Our target is a NIPSNAP family protein from Chloroflexota.

Here is its sequence: MICFYSNQRKVNVIYELRIYECFAGKLSNLHDRFANHTMKLFEKQGITNIGYWVTDVGPNSNELTYILGFKDAAHRTKSWENFRNDPEWQKVFEESHADGIIVKNVRNQILIPTPYSPVK

And here is the starting nanobody, numbered sequentially along the chain: EVQLVESGGGLVQPGGSLRLSCTASGMISDLNVMGWYRQAPGNQRELAATITSKGTISYADSVKGRFTISRDKNTVYLQMNSLKPEDTAVYYCHLAMTSPNNPLEPYWGQGTQVTVSS

Predicted starting complex, target first:
């Protein structure tokens, strides 16, 4: 008799690193949008907030760096779809752009934890 | 895959007018913002005007009353009247939208030169 391991224990949690570079003078607007709206809307859609950082030392100080967690790639796809279609997010998107654009550039990476990572 | 194509720049005398246009092609989400930014030599790129897909408009103070932004679906226009030498710059079309795989994606055109000189 052959004993097989369950595939449920092999589901890879994935993380998304996102870096928002803002136009001059707009980083505080981005912080307000995230603190007052975006983080809550992520949780509403099942997206895990892992962490949020500003650059202390680095090539660009006018940016927000953050990491989100998803159960897997399919969950990420569905969660972004639900987030994009959320009327509350659509209102926030519209209002935040009423006085010009906040975010100049976005960079992102989809990440899988290493076996030794404390965040798994 | 998303492309922005600008047109309408040129050379004009002070007090003249120009009309810029920019068409976004590819998969464009219904919720977006389009606009025009400008960059003079030695300066940072700065807002001129923006318009959201729902019609909310914003202007830089330096162009209010002289520039008018409008849009028709995925084409944005900038009517520039009473042009001054300080309006001389490369004008860049901008699009920000959410996409199925990226909740916020900025796009920039190649730019079109506007020169106002006597």
């Amino acid at each position: 008799m052959i004993c097989f391991y369950s595939n449920q224990r092999k589901v890879n949690v994935i993380y998304e690193l996102r870096i928002y570079e803002c136009f001059a003078g707009k980083l505080s607007n981005l912080h307000d949008r995230f603190a007052n709206h975006t983080m809550k809307l992520f949780e509403k859609q099942g997206i895990t907030n892992i962490g949020y950082w500003v650059t202390d030392v680095g090539p660009n100080s006018n940016e927000l760096t953050y990491i989100l967690g998803f159960k897997d790639a399919a969950h990420r796809t569905k969660s972004w779809e639900n987030f994009r279609n959320d009327p509350e997010w659509q209102k926030v998107f519209e209002e935040s752009h009423a006085d010009g654009i906040i975010v100049k550039n976005v960079r992102n990476q989809i990440l899988i934890p290493t076996p030794y990572s404390p965040v798994k | 895959e998303v492309q922005l194509v600008e047109s309408g720049g040129g050379l004009v005398q002070p007090g003249g007018s120009l009309r810029l246009s920019c068409t976004a092609s590819g998969m464009i989400s219904d919720l977006n913002v389009m606009g025009w930014y400008r960059q003079a030599p030695g300066n940072q790129r700065e807002l001129a005007a923006t318009i959201t897909s729902k019609g909310t408009i914003s202007y830089a103070d330096s162009v209010k009353g002289r520039f008018t932004i409008s849009r028709d679906k995925n084409t944005v226009y900038l009517q520039m009247n009473s042009l001054k030498p300080e309006d001389t710059a490369v004008y860049y079309c901008h699009l920000a939208m959410t996409s199925p795989n990226n909740p916020l994606e900025p796009y920039w055109g190649q730019g079109t030169q506007v020169t106002v000189s006597s």

Every structure and every change in binding we discuss is a computational prediction, not an observation.

We begin in the binder's CDR3 by changing Met97, which has no steady contact with the target, to Gln. Of the two, the starting design and this variant, neither is predicted to be the better binder. The glutamine only grazes target Phe93, and hydrogen bonds gained elsewhere bring no apparent benefit. The starting design remains our incumbent, the best so far, on which each new variant is built.

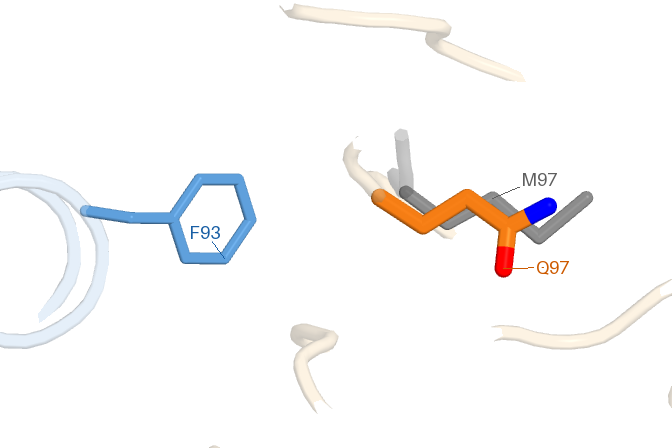
Met97 to Gln beside target Phe93, with the old side chain in gray, the new one in orange and target residues in blue. Throughout, dashed lines are the polar contacts of just the one model drawn; only those that persist from model to model count as bonds in the text.

Now take Leu31 to Tyr, in CDR1, where the leucine rests against the target's helical residues Gln90 and Phe93. The predicted verdict is reduced binding. Tyrosine keeps both contacts and hydrogen-bonds to the Gln90 backbone, but binder Thr56 loses touch with target Ala98. The large ring may be nudging the neighboring loops out of place.

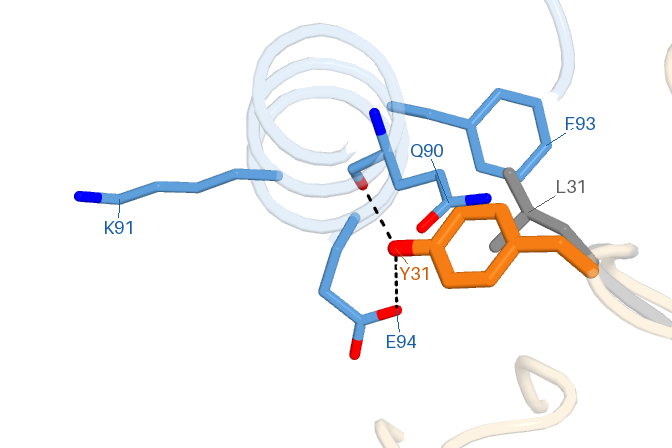
Leu31 to Tyr, with target Gln90, Lys91, Phe93 and Glu94.

At the same spot against Gln90 and Phe93, we try Leu31 to Gln. This mutation is computed to be binding-neutral. Glutamine preserves the packing and adds a hydrogen bond to target Glu94, so the site apparently accepts a polar chain without rewarding it. We keep leucine.

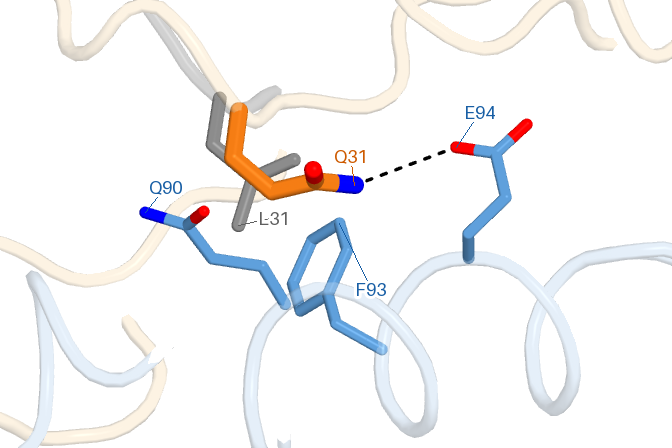
Leu31 to Gln, with target Gln90, Phe93 and Glu94.

Nearby in CDR1, Val33 lies against target His97 and Ile101, and we change it to Phe. Against the incumbent, this variant likely loses on predicted binding. The model cannot place it on the target with confidence, so we have no contacts to read. Crowding by the ring is only a guess.

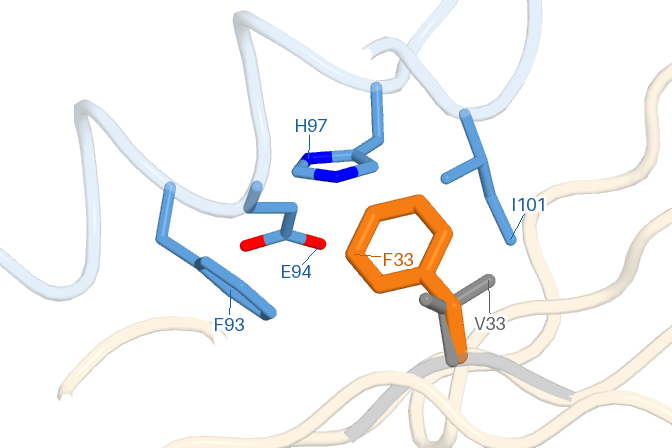
Val33 to Phe, with target Phe93, Glu94, His97 and Ile101.

Back in CDR3, consider Asn102 to Ser. The asparagine hydrogen-bonds to Arg18, on a strand of the target. Between incumbent and variant, the better predicted binder is the variant, by a wide margin. Serine keeps that bond, while the backbone of binder Leu104 gains its own bond to Arg18 and binder Pro103 reaches target Phe42. The shorter side chain probably lets the loop settle closer. We carry Ser102 forward in a new incumbent.

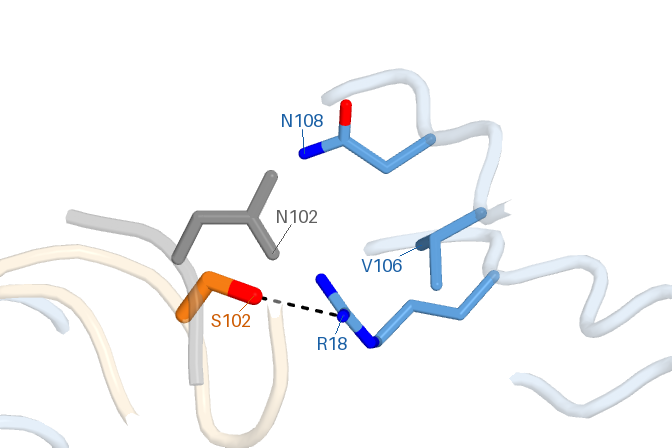
Asn102 to Ser, with target Arg18, Val106 and Asn108.

Next comes Leu104 to Pro. Besides its backbone bond to Arg18, this CDR3 leucine packs against target Tyr20, Phe93 and Val103. The computed verdict is sharply reduced binding. Proline merely brushes target Val106, and binder Ser102 and Tyr37 lose their hydrogen bonds to target Arg18 and Ile101. Proline both shortens the hydrophobic side chain and constrains the backbone, which plausibly unseats the loop.

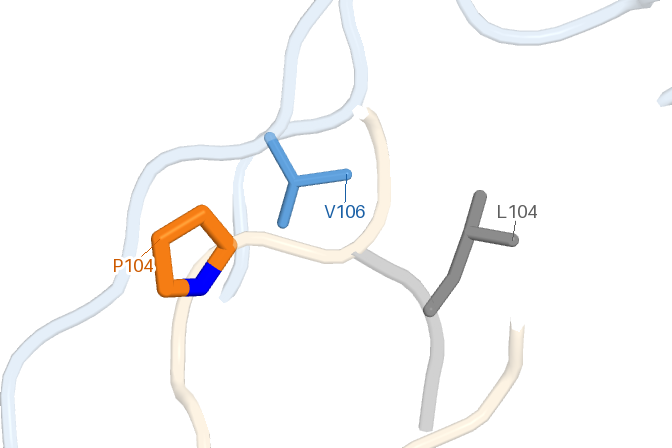
Leu104 to Pro near target Val106, with the old binder laid onto the new pose.

Ser99, also in CDR3, makes only glancing contact with target Arg84, and we change it to Lys. This is a large predicted loss for binding. Lysine hardly touches Arg84 either, so the contacts don't explain the result.

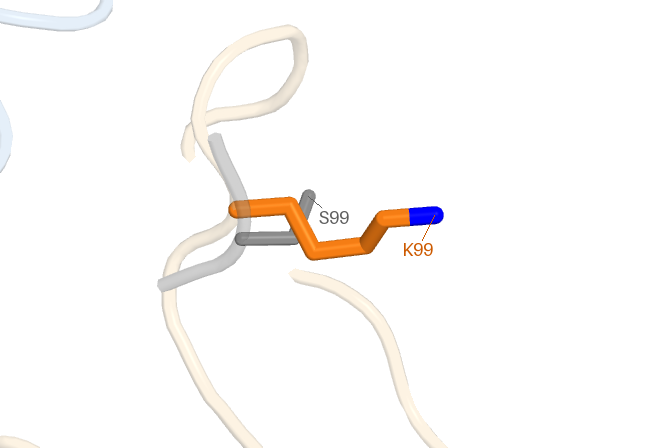
Ser99 to Lys, with no target residue close enough to be drawn.

At the base of CDR3 we try His94 to Tyr, where the histidine leans on Ile101 in a target loop. Against the incumbent, this variant likely wins on predicted binding. Tyrosine retains the packing and hydrogen-bonds to the backbone of target Val103. Elsewhere, binder Ser58 bonds to the target Gly100 backbone, and binder Thr98 and Pro100 meet target Phe83 and Arg84. The longer side chain seems to reach an anchor that histidine cannot. Tyr94 joins Ser102 in the incumbent.

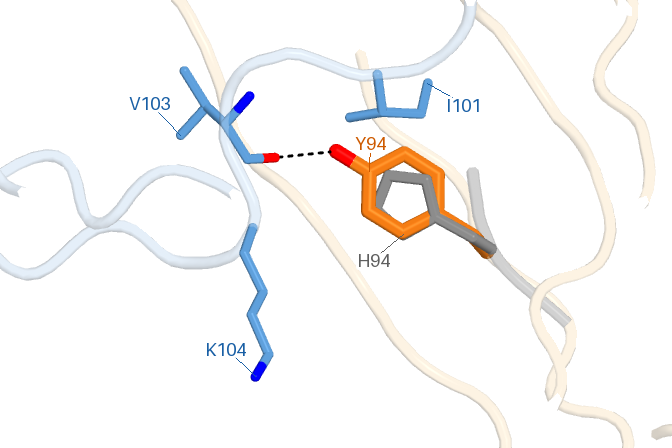
His94 to Tyr, with target Ile101, Val103 and Lys104.

We return to CDR1 for Leu31 to Val, again facing target Gln90 and Phe93. Neither incumbent nor variant is predicted to bind better. Valine keeps both contacts, with a few gains and losses elsewhere, suggesting that a smaller aliphatic group is enough. Leucine stays.

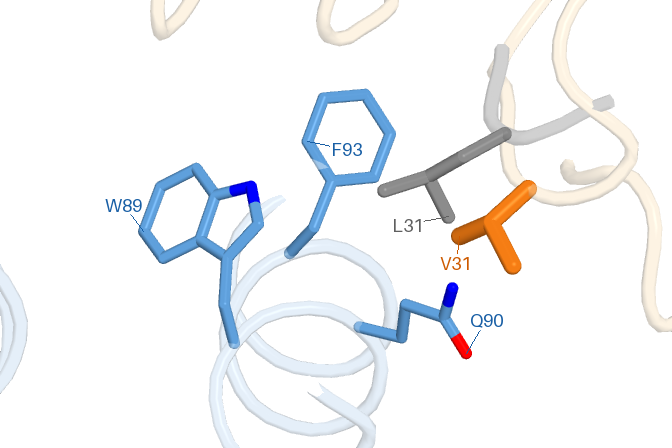
Leu31 to Val, with target Trp89, Gln90 and Phe93.

Now consider Pro103 to Tyr. This CDR3 proline nestles among target Arg18, Phe42, Trp80 and Phe83. The modelled verdict is greatly reduced binding. Tyrosine keeps Trp80 and Phe83, reaches target Tyr20 and Trp89, and hydrogen-bonds to target Arg33. But it leaves Arg18 and Phe42, and binder Leu104 loses its hold on Arg18 and Tyr20. The new contacts probably come at the cost of the loop's shape.

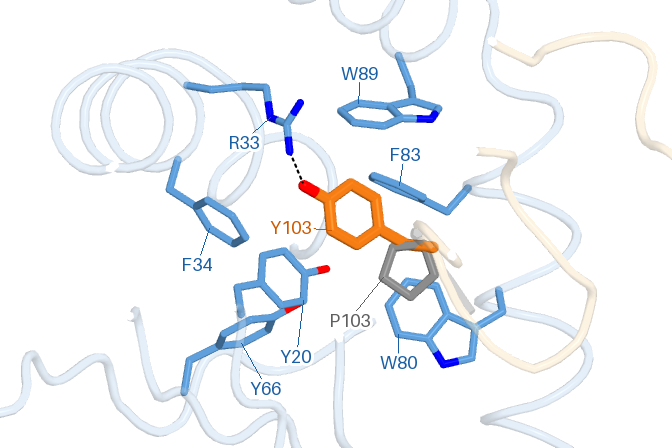
Pro103 to Tyr, with target residues including Tyr20, Arg33, Trp80, Phe83 and Trp89.

Next is Ser99 to Phe, where the serine now skims target Trp80 and Arg84. This is a heavy loss for predicted binding. The ring only grazes Arg84, while binder Thr98, Pro100 and Leu104 each lose a packing contact. Since lysine and phenylalanine both fare badly, I suspect the loop needs a small residue here, whatever the charge.

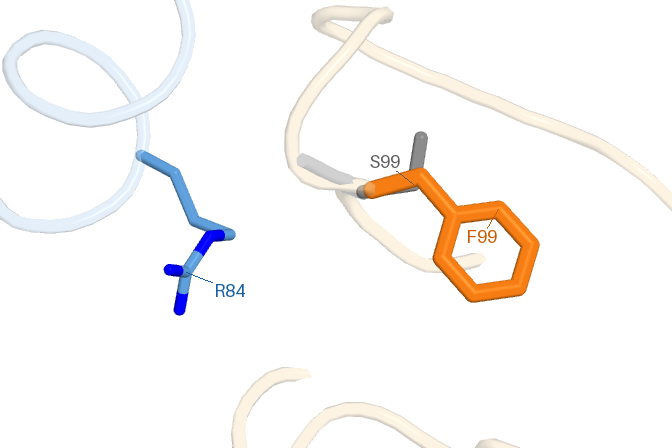
Ser99 to Phe, with target Arg84.

Now we change Leu31, still against target Gln90 and Phe93, to Phe. Set against the incumbent, the variant likely loses on computed binding. It touches only Gln90, and CDR3 gives up packing with target Phe83 and Arg84. With two aromatics worse and glutamine and valine level, bulk seems to matter more here than polarity.

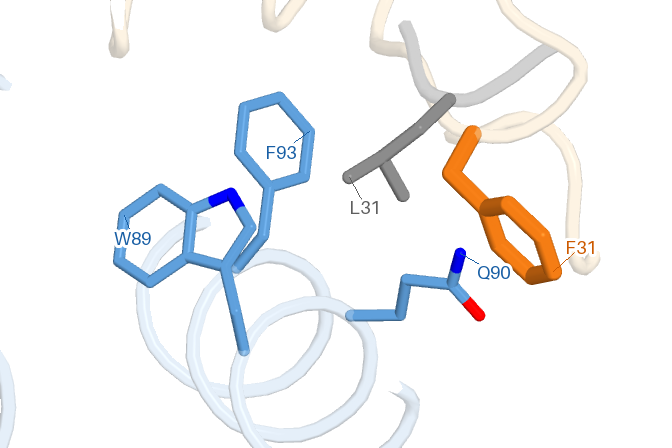
Leu31 to Phe, with target Trp89, Gln90 and Phe93.

Its CDR1 neighbor Asn32 just brushes target Phe93, and we change it to Pro. Of the two designs, the incumbent is the better predicted binder. Proline makes no steady contact, binder Leu31 loses Phe93, and binder Thr56 and Ser58 lose hydrogen bonds. Despite some new packing elsewhere, the constrained backbone may distort CDR1 and shift CDR2.

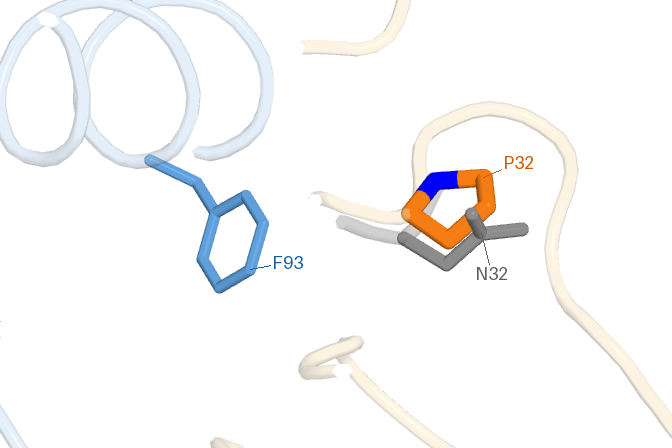
Asn32 to Pro, with target Phe93.

We revisit the pocket of target Arg18, Phe42, Trp80 and Phe83 with Pro103 to Ile. The predicted verdict is much weaker binding. Isoleucine keeps the three aromatics but trades Arg18 for target Tyr20, and binder Thr98 and Pro100 come away from Phe83 and Arg84. Hydrophobicity alone apparently cannot replace proline's compact ring.

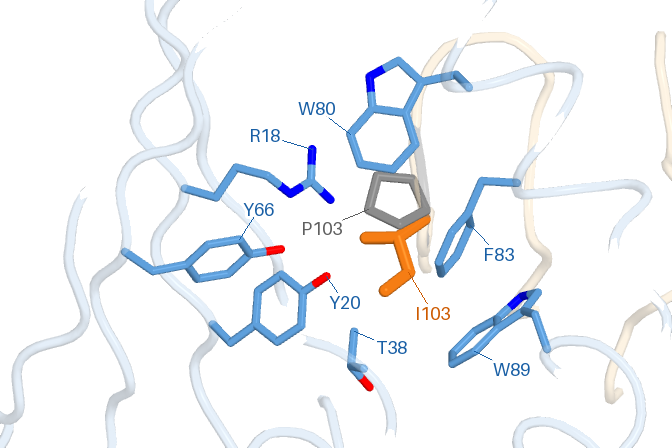
Pro103 to Ile, with target residues including Arg18, Tyr20, Trp80 and Phe83.

In CDR2, we change Ile57, which scarcely touches target Ala98, to Phe. The mutation is predicted to be binding-neutral. The ring is just as peripheral, though binder Thr56 gains packing on target Glu94. There seems to be room here but little to grip, and isoleucine stays.

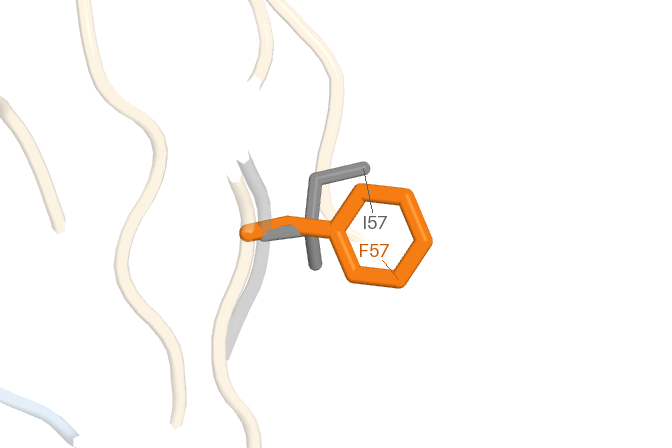
Ile57 to Phe, with no target residue close enough to be drawn.

Now try Pro103 to Trp, replacing the ring held by target Arg18, Phe42, Trp80 and Phe83. Against the incumbent, this variant likely loses on predicted binding, and by a lot. Tryptophan keeps the aromatics and reaches target Tyr20, Phe34, Thr38 and Trp89, yet binder Thr98 loses its hold on Phe83 and Trp89. Like tyrosine and isoleucine, it also gives up Arg18. A longer list of contacts probably cannot make up for a loop that fits less well.

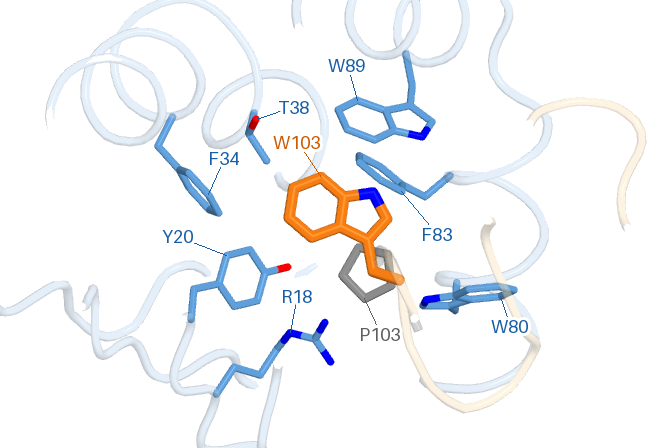
Pro103 to Trp, with target residues including Tyr20, Phe34, Thr38, Trp80 and Trp89.

Next door, we take Ser102, which hydrogen-bonds to target Arg18, to Val. Of the two, the incumbent is predicted to be by far the better binder. Valine touches Arg18 but has no hydroxyl to bond with it, and binder Thr98, Pro100 and Pro103 all lose packing. Recalling asparagine, we can infer that this position needs to be both small and polar.

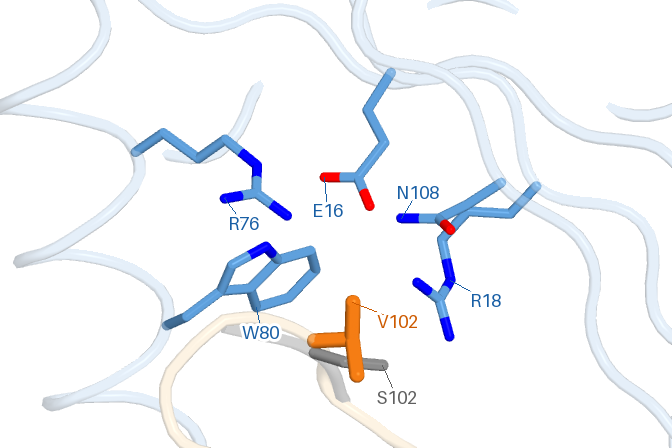
Ser102 to Val, with target Glu16, Arg18, Arg76, Trp80 and Asn108.

In CDR2, Thr50 sits against target Ile101, and we change it to His. The computed verdict is reduced binding. Histidine keeps Ile101, adds target His97 and Gly100, and hydrogen-bonds to the His97 backbone. However, binder Val33 loses Ile101 and binder Thr98 loses Phe83, so the ring may be crowding a well-fitted patch.

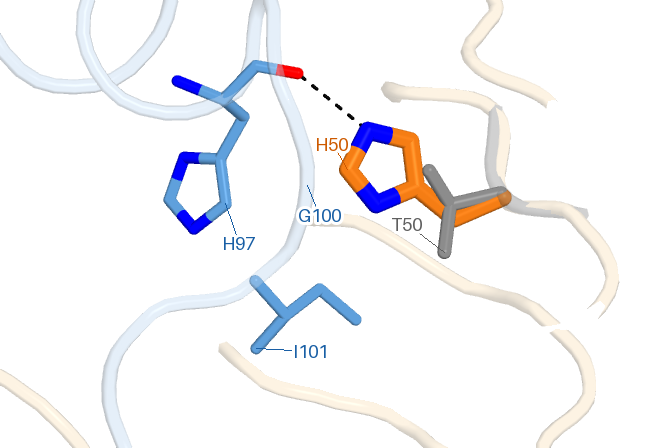
Thr50 to His, with target His97, Gly100 and Ile101.

Also in CDR2, we try Ser53 to Asn, where serine has no lasting contact with the target. This is a predicted gain for binding. Asparagine has no lasting contact either, so the contacts leave the gain unexplained. We carry Asn53 forward.

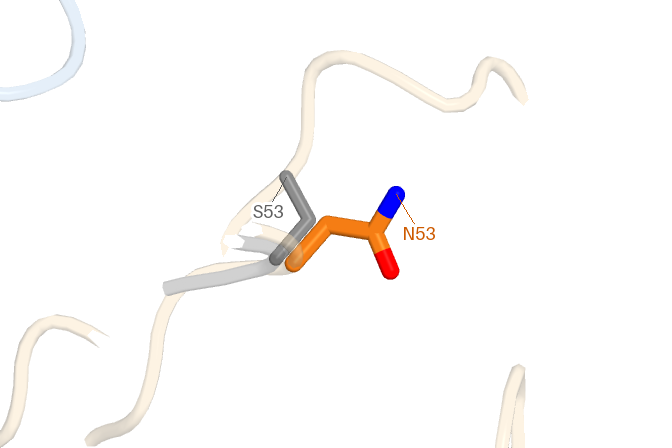
Ser53 to Asn, with no target residue close enough to be drawn.

That makes our best design the one combining Asn102 to Ser, His94 to Tyr and Ser53 to Asn. It is predicted to bind far better than the start, with a confidently modelled interface.

Here is its sequence: EVQLVESGGGLVQPGGSLRLSCTASGMISDLNVMGWYRQAPGNQRELAATITNKGTISYADSVKGRFTISRDKNTVYLQMNSLKPEDTAVYYCYLAMTSPNSPLEPYWGQGTQVTVSS

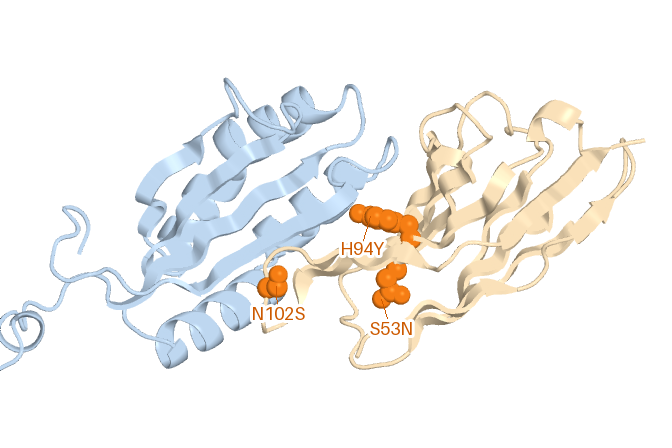
The final complex, with the target in pale blue, the binder in pale orange and side chains that differ from the start as orange spheres.

So what does this target want? Above all, the predictions favor a closely fitted CDR3. That means a small hydrogen-bonding serine at binder position 102 facing target Arg18, proline at 103 among target Phe42, Trp80 and Phe83, and leucine at 104, packing against target Tyr20 and Val103 while its backbone also engages Arg18. They favor tyrosine at 94, covering target Ile101 and reaching the Val103 backbone, with compact Val33 and Thr50 on that same isoleucine. Binder position 31 accepts a modest, nonaromatic side chain, and asparagine is preferred at 53 for reasons we cannot see.

Other modelled contacts go untested by mutation. Binder Asp30 forms a salt bridge with target Arg84, binder Thr52 and Thr56 hydrogen-bond to target Glu94, and framework Tyr37 and Trp108 pack against target Phe23.

The predictions argue against aromatic rings at binder positions 31, 33 and 50, large side chains at 99, valine at 102, new prolines at 32 or 104, and replacing Pro103. They suggest that an added contact is worth having only when the surrounding loops keep their fit.